# A minibinder against an HNH nuclease domain-containing protein

The target is an HNH nuclease domain-containing protein from Negativicutes: MLQKKKRVKLYGQKLKKLNQNIFERDNYRCIVCGKYVDDSHKFHHEPCGQDKSDEMSGGVVLCNECHYARHNTDKLKEIKTKCEEYLRGLYG

The starting binder, 92 residues long, is: NEEEEYRRFARLVIRVLIRRQRRNPASPALERVIEAILDDLALFRRTIEAYGRRHGISDVDAARALLRAVQREGETEEGLARIHAEFLPPLQ

In silico complex, binder last:
């Protein structure tokens, strides 16, 4: 029987703490372009949509420009791949 | 505990630094300052405490002095260099 991966949903202070932890992990830098981003911004979920999960392995720091490009431009696949490779390098 | 308190303080300082440098978020001086804080939190703490001893003020007042300096001088490369030299551990 296949084990279904559990997705995590967090709210309030738990989500805020996750955001702080992700920003500390990513050194307050957009993992695509390297610009510094403060932790008042929300991390980007990768994967996004139905498969998003509120956990350390489910997100990265992106600046506003790269986040926009991830969802709205012809660079979507490039940025998605960079996010996935970055997380794979951290968590295997 | 004291380590968690200094982690919270470090997050605050980094947030203010990034906001003061929002027009230059890839600044080499900003990179050096953030690295000095994040590389070794215990050394960052000891360096702020040493500042307090040099100036005859409490640890709390030394921490406040750093925040005031970031708020007043954190917009420029020269200001960041002065903050680094006065308050933060040298790199390498």
């Amino acid at each position: 029987m296949l084990q279904k991966k559990k997705r995590v949903k967090l709210y309030g202070q738990k989500l805020k703490k996750l955001n702080q932890n992700i920003f500390e992990r990513d050194n307050y830098r957009c993992i695509v372009c390297g610009k510094y981003v403060d932790d008042s911004h929300k991390f980007h979920h990768e994967p996004c949509g139905q498969d998003k999960s509120d956990e350390m392995s489910g997100g990265v720091v992106l600046c506003n420009e790269c986040h926009y490009a991830r969802h709205n431009t012809d660079k979507l696949k490039e940025i998605k791949t960079k996010c996935e490779e970055y997380l794979r390098g951290l968590y295997g | 505990n004291e380590e968690e308190e200094y982690r919270r303080f470090a997050r605050l300082v980094i947030r203010v630094l990034i906001r003061r440098q929002r027009r230059n978020p890839a600044s080499p001086a900003l990179e050096r300052v953030i690295e000095a804080i994040l590389d070794d939190l215990a050394l960052f703490r000891r360096t702020i405490e040493a500042y307090g001893r040099r100036h005859g003020i409490s640890d709390v007042d030394a921490a406040r002095a750093l925040l005031r300096a970031v708020q007043r001088e954190g917009e420029t490369e020269e200001g960041l260099a002065r903050i680094h030299a006065e308050f933060l551990p040298p790199l390498q």

The site combines a helical stretch of the target, bearing K17, Q20 and E24, with loops that present Y28, Y36 and the acidic pair D38 and D39. Binder helix 1 lays arginines and isoleucines across this surface, while helix 2 meets target Y36 and R29.

All structures and binding effects here are computed, not measured. Each variant is made from, and compared with, the current lead, which is initially the starting design.

## Helix 1 and the adjoining loop

Q21H changes a helix 1 glutamine that has no steady contact with the target. The variant is predicted to bind much worse. No reliable complex emerges, and the starting contacts do not explain why.

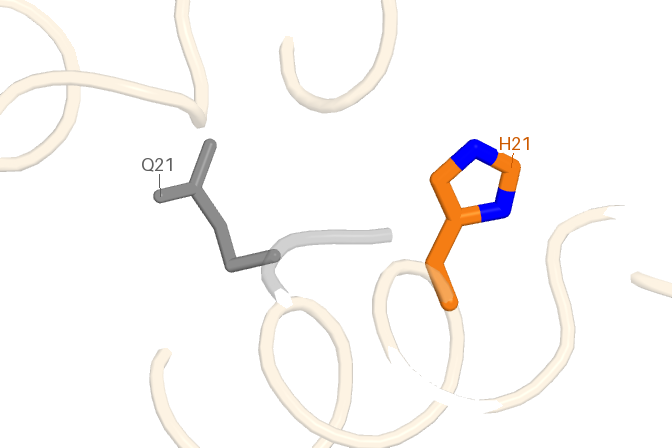
Q21H overlaid on the lead's pose, with the old side chain gray and the new one orange; target residues, blue in other close-ups, are too distant to draw. Throughout, dashed lines are the polar contacts of just the one model drawn; the discussion ignores those that don't recur across predictions.

R11A trims a helix 1 arginine that lies against target Q20 and forms a salt bridge with E24, close to the like charge of K17. Computed binding drops sharply, and the binder's placement becomes uncertain. Losing the long polar side chain probably outweighs any relief from repulsion.

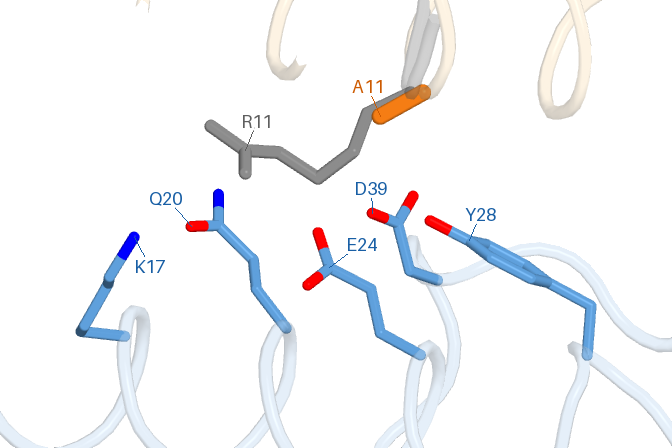
R11A overlaid on the lead's pose, with target K17, Q20, E24, Y28 and D39.

I18Y puts an aromatic ring where a helix 1 isoleucine nestles among target Y28, Y36, V37 and D38. It ranks far worse, with no convincing docked arrangement. The space likely suits a compact hydrophobic group and cannot hold a tyrosine.

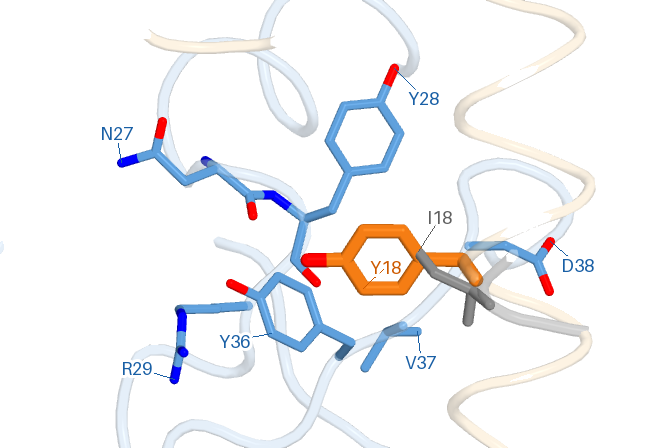
I18Y on the lead's pose, among target residues including Y28, Y36, V37 and D38.

R15Y replaces the helix 1 arginine that rests on target D38 and pairs with D39. The mutation is predicted to be severely damaging, and the complex is poorly defined. Presumably a neutral ring cannot stand in for a positive charge beside these aspartates.

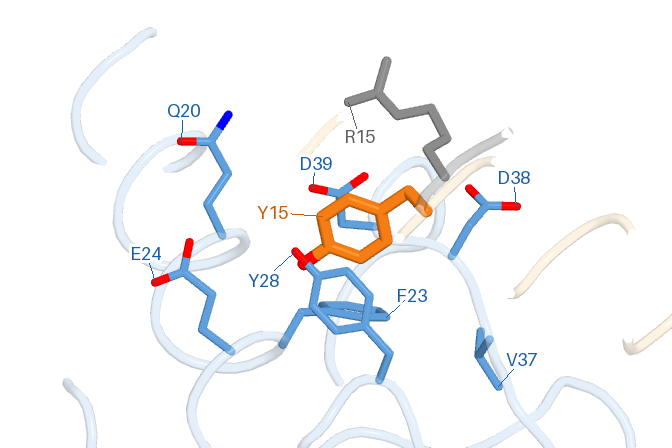
R15Y on the lead's pose, with target residues including Y28, D38 and D39.

P25I alters the loop after helix 1, where proline touches target K35 and shares a backbone hydrogen bond with Y36. Computed binding falls steeply, leaving no dependable pose. Proline's rigidity may help shape this turn.

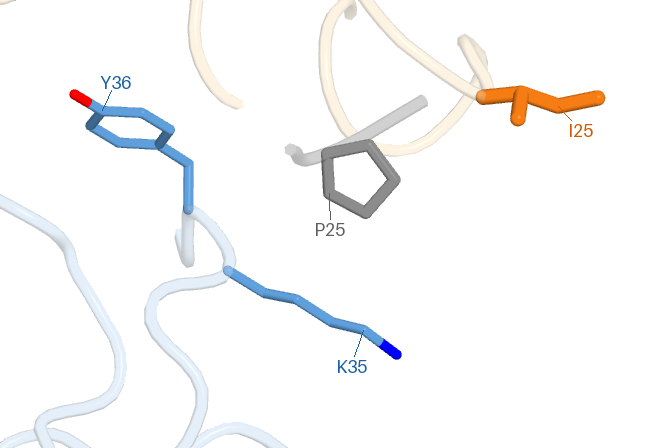
P25I overlaid on the lead's pose, beside target K35 and Y36.

R15K offers a different cation where arginine contacts target D38 and D39. This variant ranks worse. Lysine still lies against D38 but loses the salt bridge to D39, suggesting that arginine's reach and broad guanidinium group matter as well as its charge.

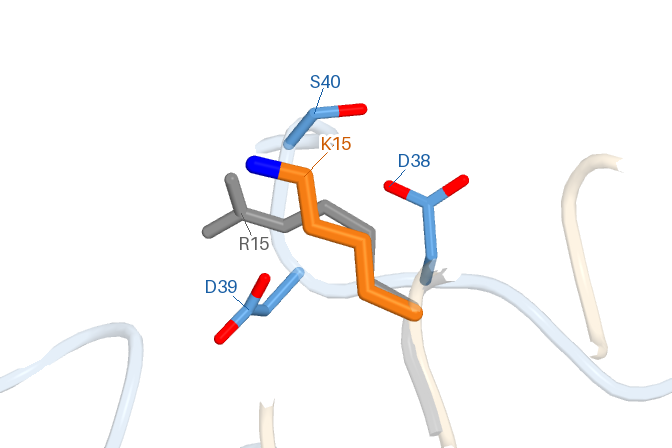
R15K with target D38, D39 and S40.

I14A shortens the helix 1 isoleucine that leans on target Y28. It is predicted to impair binding greatly, and no clear binding mode remains. A methyl group is probably too small to cover the ring.

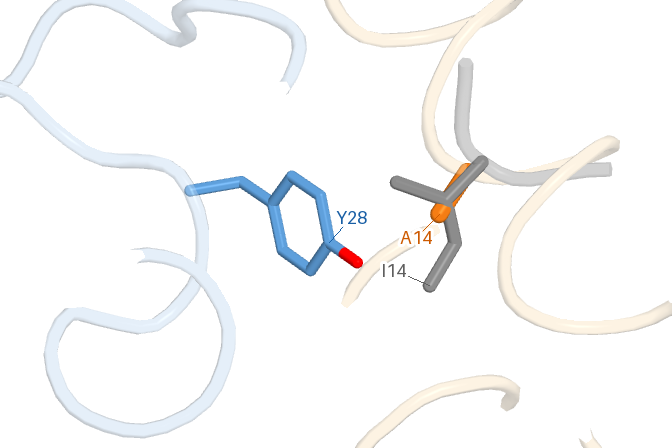
I14A on the lead's pose, next to target Y28.

R19E reverses the charge of a helix 1 residue that forms a salt bridge with target D38 and a hydrogen bond with S40. Predicted binding is much worse, with no trustworthy placement. The likely cause is that attraction to D38 becomes repulsion.

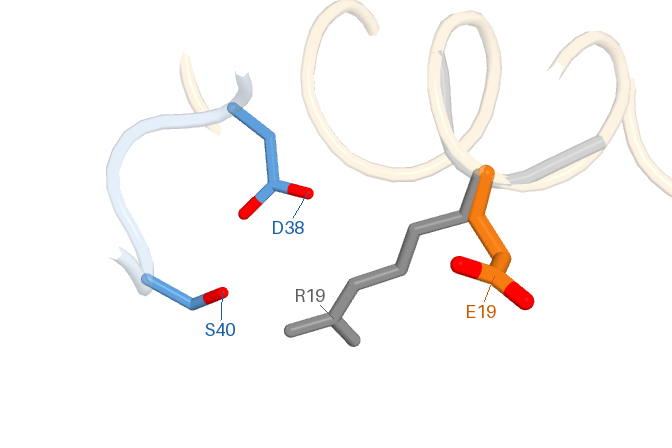
R19E with target D38 and S40.

## The periphery of the interface

I48M exchanges a branched side chain for a flexible one in helix 3, at a position without consistent target contact. It ranks far worse and yields no reliable complex. The contacts offer no explanation, though the binder's own packing could be disturbed.

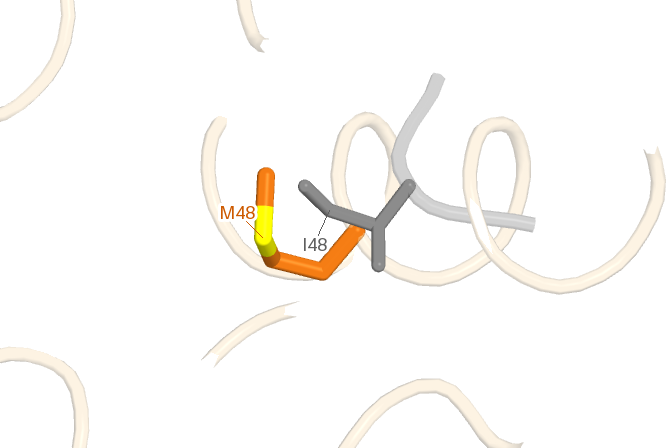
I48M, with no target residue near enough to draw.

R7V, early in helix 1, replaces an arginine that only grazes target E24. Computed binding goes down sharply, and the docking is uncertain. So faint a contact hardly accounts for this; longer-range attraction or valine's low helix propensity might contribute.

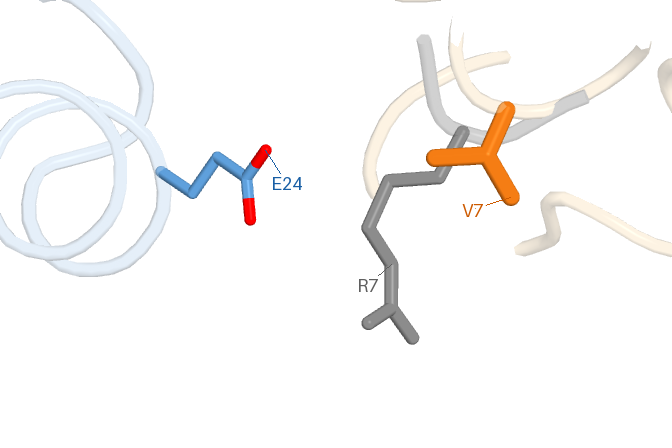
R7V overlaid on the lead's pose, near target E24.

## Around target Y36 and Q20

I34L rearranges the branching of a helix 2 side chain that sits against target Y36. The variant is predicted to bind much better and becomes the current lead.

Leucine still contacts Y36, but its neighbours adjust. Binder Q21 now touches that ring, binder E31 hydrogen-bonds to it, and binder R11 gains a hydrogen bond to target Q20. R11 also loses both its salt bridge with target E24 and its proximity to K17, while binder P25 leaves target K35. Leucine's shape plausibly lets the helices settle more comfortably around Y36.

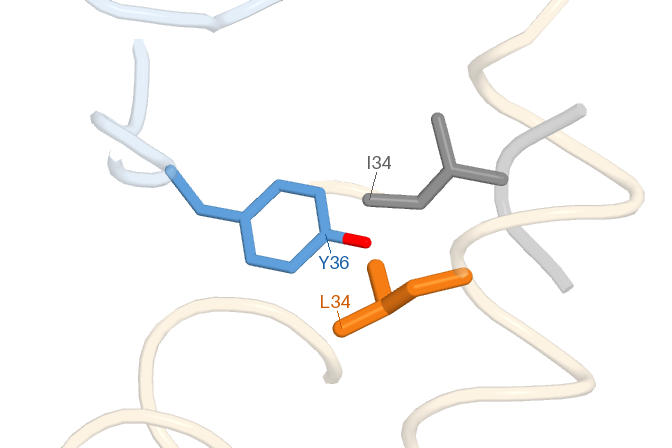
I34L against target Y36.

With L34 in place, R11G removes the side chain that now rests on and hydrogen-bonds to target Q20. It ranks far below the current lead, without a well-defined pose. As with alanine, lost reach is the likely problem, and glycine may also loosen the helix.

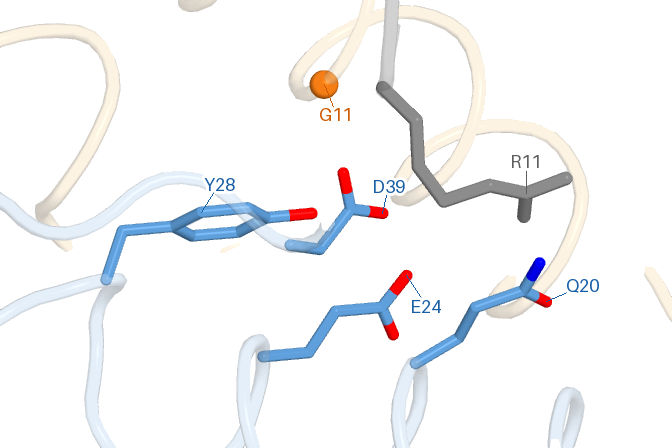
R11G on the lead's pose, with target Q20, E24, Y28 and D39.

E31W introduces a bulky indole in helix 2, where glutamate touches target Y36 and hydrogen-bonds to it. The change is predicted to be highly damaging, and the binder finds no convincing position. Tryptophan probably cannot reproduce the carboxylate's role as a hydrogen-bond acceptor.

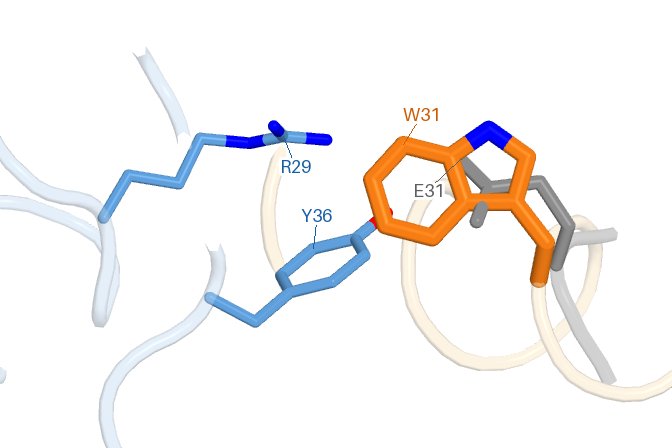
E31W overlaid on the lead's pose, with target R29 and Y36.

## Helix 3 beside target E24

L41Y enlarges a helix 3 residue that lies against target E24. Computed binding goes up, and this variant, carrying I34L+L41Y, becomes the current lead.

Tyrosine keeps the E24 contact, extends to target N27 and Y28, and makes a backbone-mediated hydrogen bond with N27. Elsewhere, binder R11 gains a salt bridge to target D39. This edge of the site appears to have room for a ring that combines broader packing with some polarity.

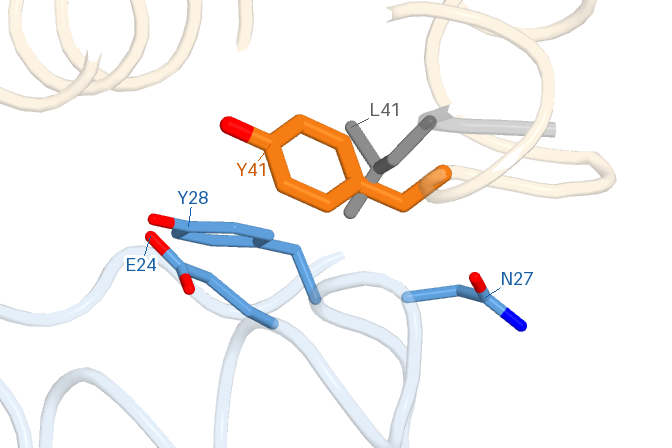
L41Y with target E24, N27 and Y28.

## Polar contacts along the target's Y36–D39 loop

R15V places a short, branched residue where arginine still lies on target D38 and pairs with D39. It is predicted to bind far worse, with no dependable complex. Together with tyrosine and lysine, valine points to the D39 salt bridge as the likely contribution of this position.

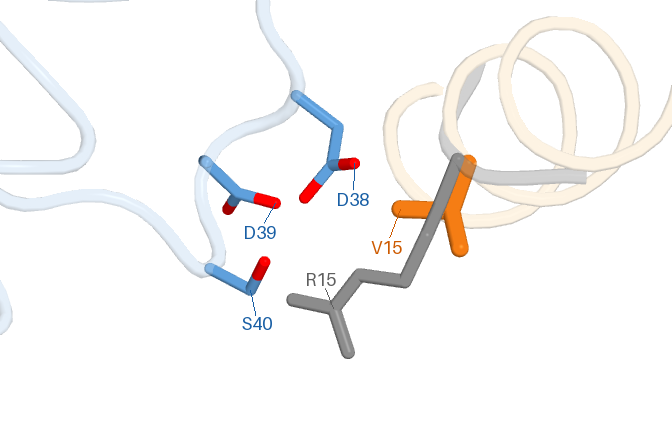
R15V on the lead's pose, with target D38, D39 and S40.

R11T substitutes a small polar residue for the arginine now spanning target Q20 and D39. Computed binding declines steeply, and the binding mode is unresolved. Polarity alone seems insufficient, since threonine has neither arginine's length nor its charge.

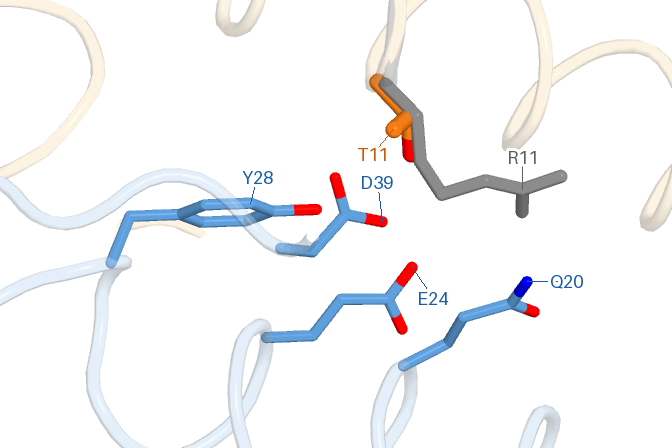
R11T overlaid on the lead's pose, with target Q20, E24, Y28 and D39.

E31L swaps the glutamate that hydrogen-bonds to target Y36 for a nonpolar residue of similar size. It is predicted to impair binding severely, leaving no credible pose. Since leucine and tryptophan both fare badly, the missing carboxylate is a likelier cause than bulk.

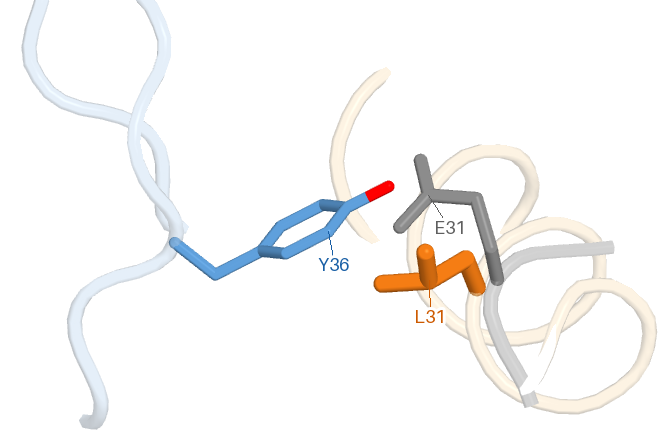
E31L on the lead's pose, beside target Y36.

## The interface as a whole

The best-ranked design is I34L+L41Y, predicted to bind far better than the start and modelled with a confident interface: NEEEEYRRFARLVIRVLIRRQRRNPASPALERVLEAILDDYALFRRTIEAYGRRHGISDVDAARALLRAVQREGETEEGLARIHAEFLPPLQ

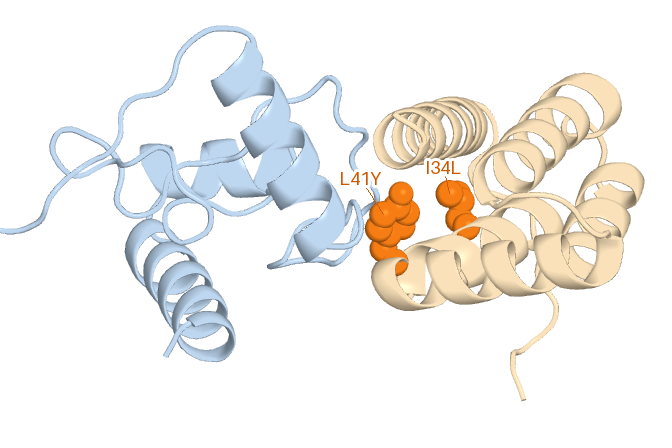
The final complex, with the target pale blue, the binder pale orange and the mutated side chains L34 and Y41 as orange spheres.

The predictions favor aliphatic packing over the target's tyrosines. Binder I14 covers target Y28, binder I18 and L38 touch both Y28 and Y36, and leucine suits position 34 much better than isoleucine. Beside this patch, they favor glutamate at binder position 31 to hydrogen-bond with target Y36, and tyrosine at 41 to reach target N27 and Y28.

They also favor arginines along helix 1. In the final model, binder R11 and R15 pair with target D39, R19 and the untested R22 with target D38, and R7 with target E24. Even lysine falls short at position 15.

The computed rankings argue against shortening these arginines or reversing their charge, shrinking I14, putting tyrosine at 18, or making position 31 hydrophobic. They also favor keeping binder Q21, P25 and I48, where the substitutions tried are very costly despite modest or absent target contact.